Mutational analysis of a minibinder against methionine sulfoxide reductase B3

The target was peptide methionine sulfoxide reductase B3 from Arabidopsis thaliana, a member of an enzyme family that repairs oxidized methionine. Its site consisted mostly of loops, with a few strand residues, and offered a mixture of aromatic and charged side chains.

Target sequence: DSICLSSGVASTVAMAAPGSVQKGDEEWRAILSPEQFRILRQKGTEYPGTGEYVNFDKEGVYGCVGCNAPLYKSTTKFNAGCGWPAFFEGIPGAITRTTDPDGRRIEINCATCGGHLGHVFKGEGFATPTDERHCVNSVSLKFTPAASSL

The starting design was a helical minibinder of 81 residues: QSPKEKKEFFYKILKLLKKLGKSPLLKKLEENEEFRKAFDYLVEEFQYYGKSGKFKKENYEKRKKAYKILEKLAKKIEKSQ

Predicted starting complex, target first:
Amino acid sequence: DSICLSSGVASTVAMAAPGSVQKGDEEWRAILSPEQFRILRQKGTEYPGTGEYVNFDKEGVYGCVGCNAPLYKSTTKFNAGCGWPAFFEGIPGAITRTTDPDGRRIEINCATCGGHLGHVFKGEGFATPTDERHCVNSVSLKFTPAASSL
Amino acid sequence: QSPKEKKEFFYKILKLLKKLGKSPLLKKLEENEEFRKAFDYLVEEFQYYGKSGKFKKENYEKRKKAYKILEKLAKKIEKSQ
């Protein structure tokens, strides 16, 4: 299975090297829905207000929908009011940044598989520790609830 | 344009985009280049300037034009059903 590629399975996930998950488009299409593929692999943007995690407030970890690498802790999520889930900080080493070809926005990607997450904005004056806003497509994410003792 | 008017226009655009995102005609609309350009422009604008409130006056007219393009195309598709 694809996640077996990043399967340094839990034991190595936090230490996975950038680009450690590599798949061709056919392999990605086999494990992603058409909409997930459009967004994660083809740099699409979900329509604002439609994503599962826009108003989501449960405790846990948001991982990459393609490779399951952990990307954001729920404790960094905040309400930016703009129609997409927003985080002020990624898990260390989990997120890479690339300036868009037109020079206007900064794309953020899963460091492990290169999947498109969205864009990061700085200096907006939100009352958060970093004054950054990772504006992320819900479709690029998969939420795992905080451990349950049930 | 006042802060209140900017906020109201922001929510008006967001409401239209949310409605379009649920439309069964979305894929047909996305094939239209004029639609895609207007959508992309609005997304970029809102990602940069949405809740922060730092809209430039000159960008307001561009946002307004993009909104009208999306609205017009959505109405055309609905009527062709």

All structures and binding outcomes described here were predicted by computation, and none was measured. Each step mutated the parent sequence, meaning the best design up to that point, and was compared with it.

The first step, K54→R in a binder loop, was predicted to weaken binding and was not retained. Neither the starting design nor the mutant could be placed on the target with confidence, so no contacts were available to explain the difference.

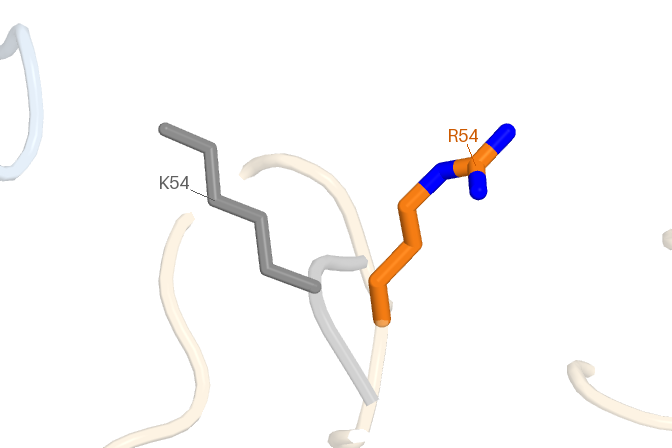
K54→R, with the old binder laid onto the new pose and no target residue near enough to draw; close-ups show the old side chain in gray, the new one in orange and target residues in blue. These views use one predicted model apiece and draw its polar contacts as dashes; only those that persist from model to model count as bonds in the text.

G21→A, in the binder's first helix, left predicted affinity about the same, and the starting design remained the parent sequence. Alanine generally suits a helix better than glycine, but the binder's position on the target was uncertain with either.

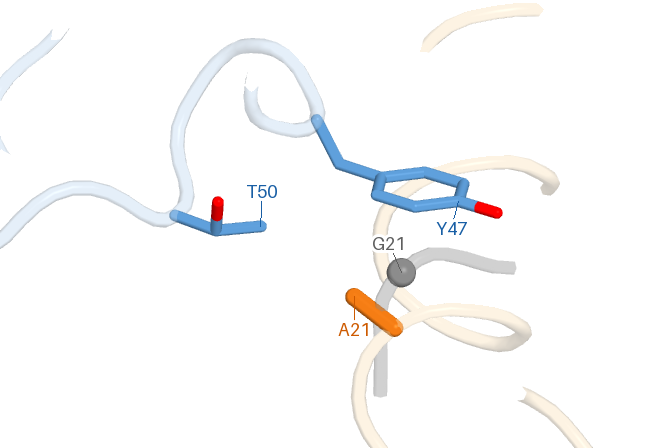
G21→A with target residues Y47 and T50.

The third step combined F39→M and Y48→I in the third helix, and the modelled interface improved. The binder now took up a defined position, with M39 resting against target Y47 and I48 against target R105 and F121. Both mutations exchanged an aromatic ring for an aliphatic side chain, which may have fitted these surfaces more easily, although this step could not separate their effects. Both were carried forward.

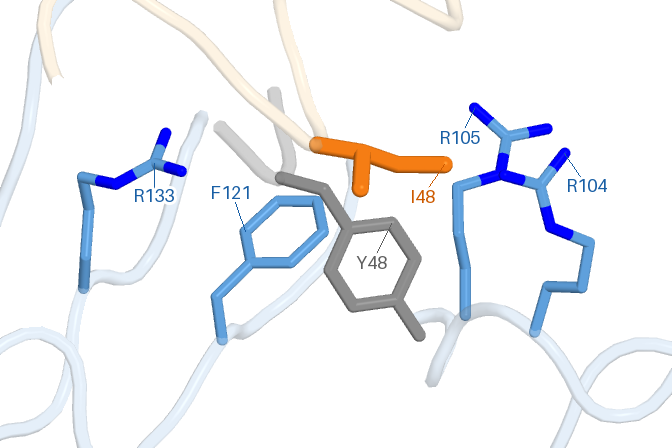
Y48→I with target residues R104, R105, F121 and R133.

K54→R was then tried in the new parent sequence, where predicted affinity rose slightly, and it was kept. The lysine had made no lasting contact, whereas the arginine formed a salt bridge with target E124. The contrast with the first step suggested that this mutation helped only once the binder was seated with its loop near the acidic side chain.

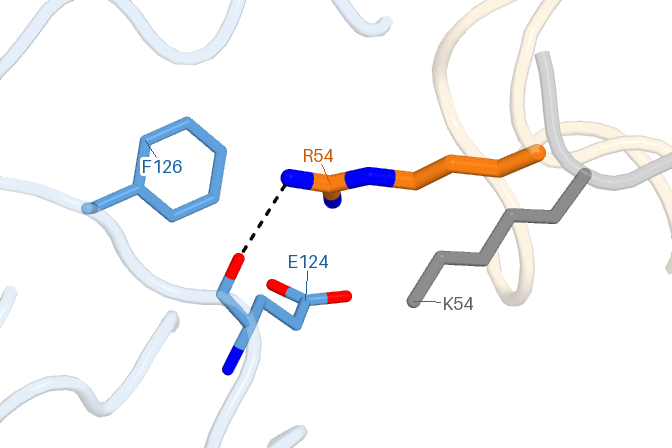
K54→R with target residues E124 and F126.

With the reversion I48→Y, the design was predicted to bind more weakly, so isoleucine stayed. Tyrosine still lay against target R105 and F121, and it added packing and a backbone hydrogen bond at target R104, while binder K51 gained contacts with target A80. These gains did not explain the outcome. A compact, branched side chain may simply have suited the patch better, and the result implied that Y48→I had contributed to the third step's improvement.

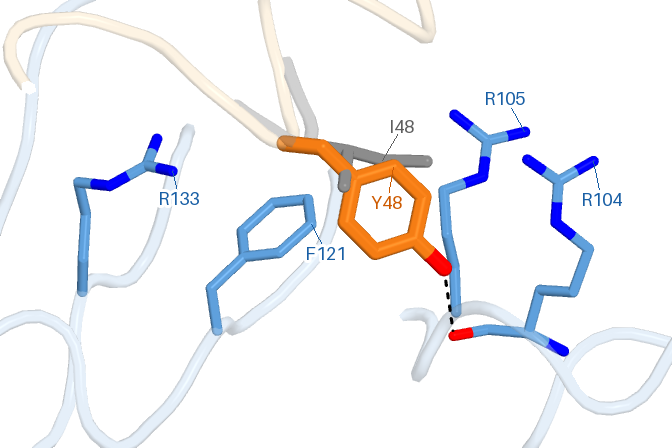
I48→Y with target residues R104, R105, F121 and R133.

Pairing L14→I in the first helix with K51→S in the third made little difference to predicted binding, and neither was adopted. Binder residue 14 touched target P48 as either isomer. Where K51 had only grazed target A80 and G81, serine packed against target A80, C82 and R133 and hydrogen-bonded to that arginine. Binder K18 also reached target T50, and binder E30 formed a salt bridge with target R38, all without net benefit.

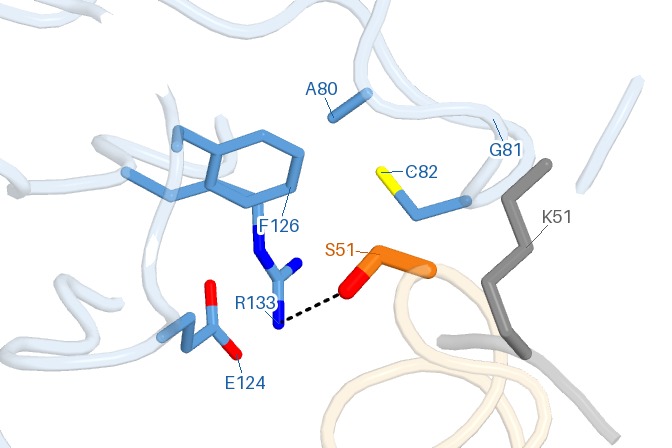
K51→S with target residues A80, G81, C82, E124, F126 and R133.

K51→G, made alone, was predicted to boost binding greatly and entered the parent sequence. Glycine made only glancing contact with target A80, C82, F126 and R133, while neighboring binder S52 settled against target E124. Such light contacts hardly accounted for so large an effect. Since the serine variant had brought no comparable gain, the advantage may have come from having no side chain at all, or from glycine's backbone freedom near the end of the helix.

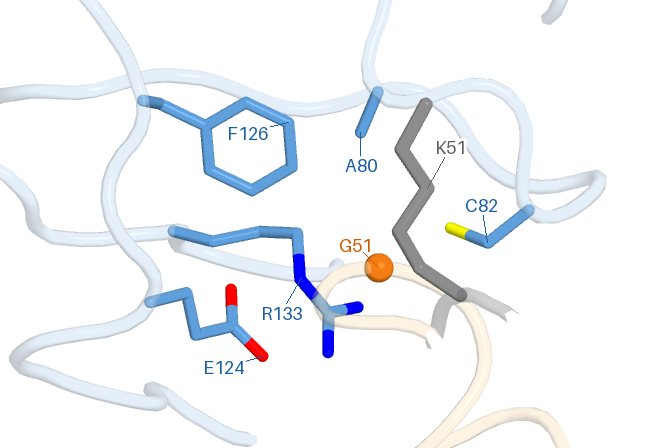
K51→G, with the old binder laid onto the new pose, beside target residues A80, C82, E124, F126 and R133.

After K18→Y in the first helix, predicted affinity fell, and the lysine was retained. Tyrosine preserved the contact with target G49 and extended it to P48. Elsewhere, binder E44 gained a salt bridge with target R105, but binder S52 parted from target E124. A rigid ring against this target loop may have shifted the binder unfavorably.

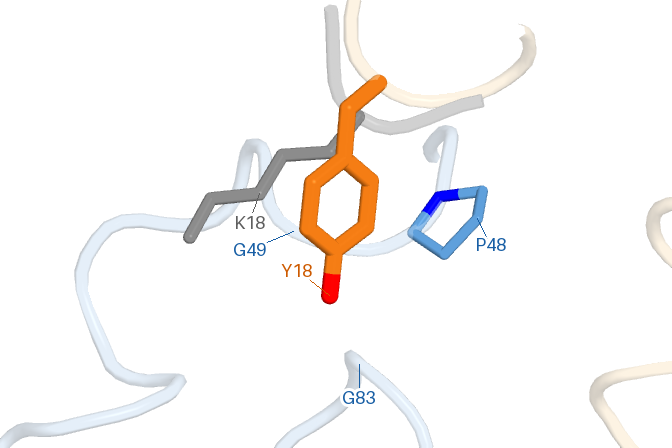
K18→Y with target residues P48, G49 and G83.

The mutation I77→V in the fourth helix left the modelled interface essentially unchanged and was not taken up. Neither side chain made persistent contact with the target, which probably explained why the loss of a methyl group mattered so little.

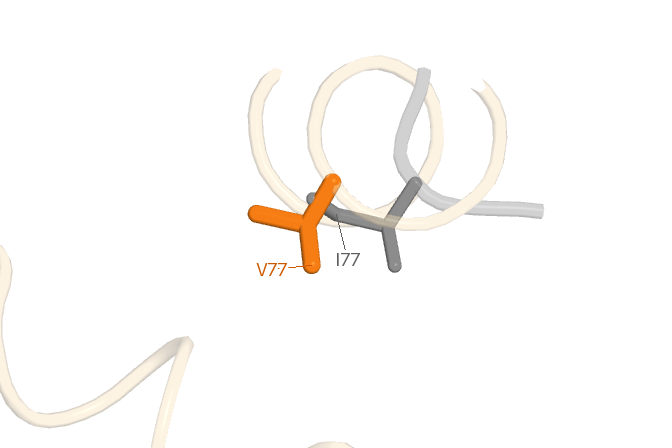
I77→V, with no target residue near enough to draw.

The next step introduced F46→I in the third helix, giving a design that was predicted to bind more tightly and became the parent sequence. Both side chains packed against target W84, so the gain involved no new partner. The smaller, branched isoleucine plausibly fitted against the broad indole ring better than phenylalanine had, while keeping the contact hydrophobic.

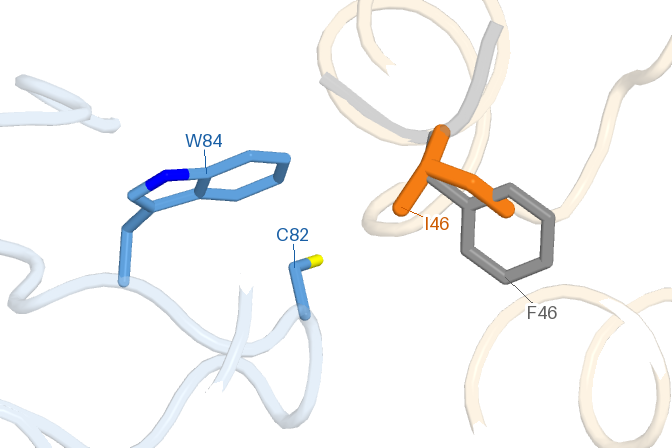
F46→I with target residues C82 and W84.

When G21→A in the first helix was combined with Y49→L in the third, the modelled interface deteriorated, and both were dropped. G21 had skimmed target Y47 and T50, whereas alanine packed against Y47. Binder residue 49 exchanged a faint contact with target R104 for faint ones with E124 and R133. Binder Q47 gained contacts with target H119 and C135, and the backbone of binder I48 hydrogen-bonded to target R133. However, binder K22, V43 and S52 lost their packing against target T50, T45 and E124, respectively. The pattern suggested an unfavorable shift of the binder that could not be assigned to either mutation alone.

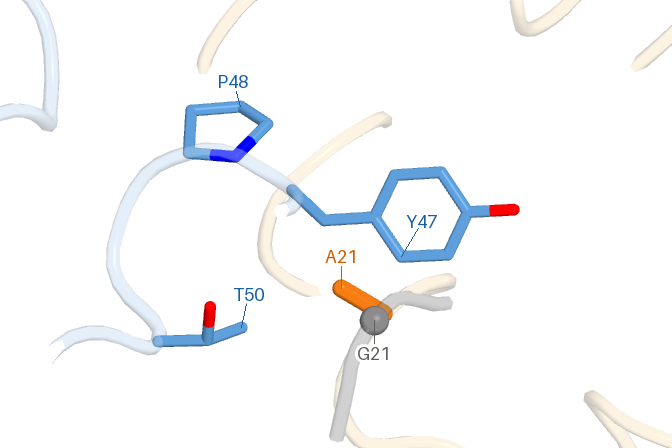
G21→A with target residues Y47, P48 and T50.

L17→Q, in the first helix, was predicted to diminish binding and was discarded. Glutamine lay against target P48 as leucine had, but its polar amide was probably a poorer match for the nonpolar proline ring. Binder S52 lost its contact with target E124, while binder R54 gained a hydrogen bond to the backbone of that residue and binder E44 packed against target R104.

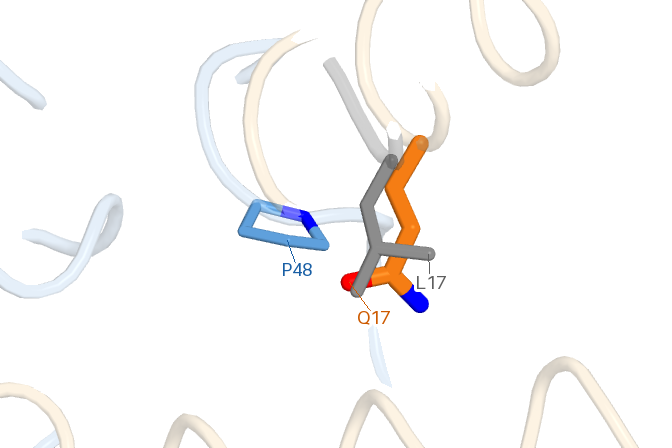
L17→Q with target residue P48.

The second-helix mutation L26→F lowered predicted affinity, leaving the parent sequence as it was. Leucine had packed against target Y47, but phenylalanine found no stable partner, perhaps because its ring did not fit the same space. Binder V43 also lost contact with target T45, and the salt bridge from binder E44 to target R104 disappeared. New packing of binder F10 and I46 against target C82, and of binder L20 against target Y47, apparently did not compensate.

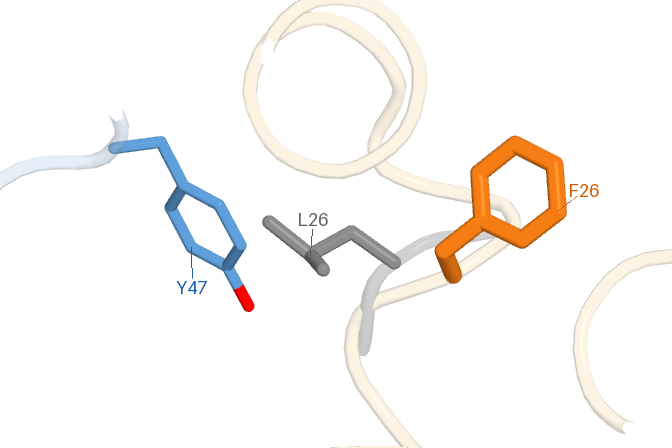
L26→F with target residue Y47.

With R54→N in the binder loop, predicted binding held roughly steady, and arginine remained in place. By this stage R54 was hydrogen-bonded to the backbone of target G123 instead of pairing with E124. Asparagine made no sustained contact, and binder V43 moved off target T45. The arginine's contact therefore seemed dispensable in this background.

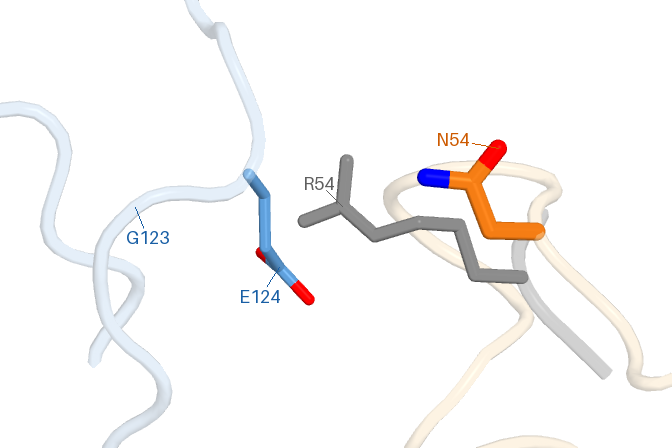
R54→N with target residues G123 and E124.

Q47→M in the third helix was predicted to weaken binding and was not carried forward. Glutamine had packed against target W84 and F121 while hydrogen-bonding to target R105. Methionine kept that packing and the backbone hydrogen bond to target R133, and it also touched target T45, R105 and H119, but the hydrogen bond to R105 was gone. Binder V43 and S52 lost their contacts with target T45 and E124 as well. A polar group at this position appeared to be worth more than wider hydrophobic contact.

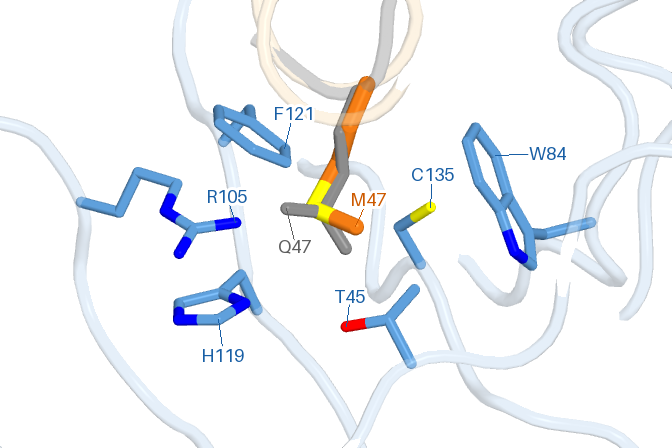
Q47→M with target residues T45, W84, R105, H119, F121 and C135.

M39→A, also in the third helix, had no appreciable effect on predicted affinity, so methionine was kept. Alanine still reached target Y47. Binder L17 gained contact with the same ring, binder E44 packed against target R104 and binder Q47 hydrogen-bonded to target H119, while binder S52 left target E124. A long side chain seemed unnecessary at position 39, possibly because other residues could cover the tyrosine.

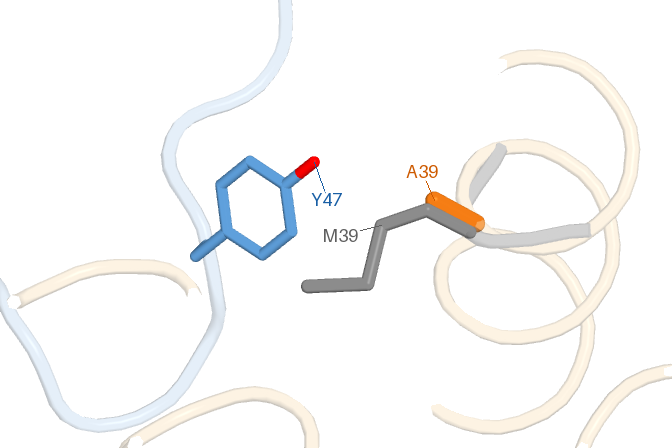
M39→A with target residue Y47.

The third-helix double mutant carrying E44→W and I46→W was predicted to bind far more weakly and was rejected. E44 had formed a salt bridge with target R104 and touched R105, although it sat near the like charge of target D102. W44 hydrogen-bonded to D102 and lay against both arginines but could not form the salt bridge. W46 kept the contact with target W84 and added packing and a backbone hydrogen bond at target C82. In the first helix, binder K7 and F10 gained contacts, while L14, L17 and K18 came away from target P48 and G49. The added bulk may have levered that helix out of position, though the share due to each tryptophan was unresolved.

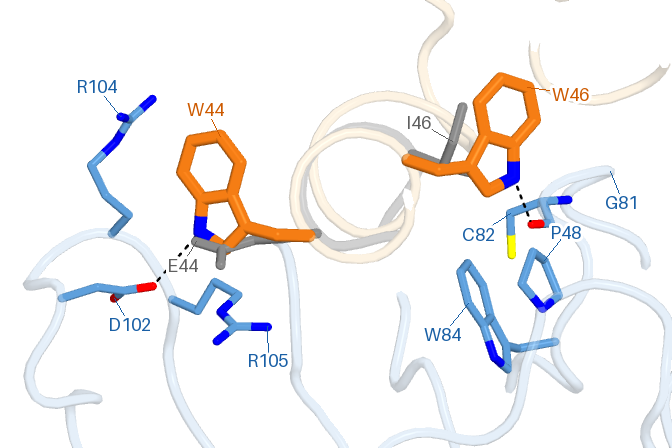
E44→W and I46→W with target residues P48, G81, C82, W84, D102, R104 and R105.

The best design overall came from the tenth step and carried F39→M, F46→I, Y48→I, K51→G and K54→R. It was predicted to bind far more tightly than the starting design, and its interface was modelled with confidence.

Final sequence: QSPKEKKEFFYKILKLLKKLGKSPLLKKLEENEEFRKAMDYLVEEIQIYGGSGRFKKENYEKRKKAYKILEKLAKKIEKSQ

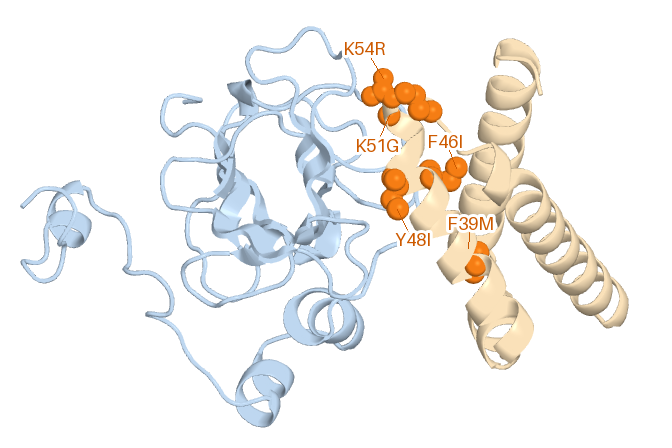
The whole final complex, with the target in pale blue, the binder in pale orange and the side chains that differ from the start as orange spheres.

Taken together, the predictions favored an interface built on the binder's third helix. It called for branched aliphatic side chains at position 46, against target W84, and at position 48, against target R104, R105 and F121, with glutamine between them to supply both packing and a hydrogen bond. Glycine was strongly preferred at binder position 51. Binder V43 packed against target T45, Y47 and W84, and binder E44 and E45 paired with target R104, although none of these was mutated alone. Alongside that helix, the predictions favored aliphatic residues at binder positions 14 and 17 over target P48, and leucine at position 26 against target Y47. Binder positions 39 and 54 tolerated smaller residues. The predictions argued against aromatic rings at binder positions 18, 26, 46 and 48, paired tryptophans at 44 and 46, a polar amide at 17 and loss of the amide at 47, even where such mutations added contacts.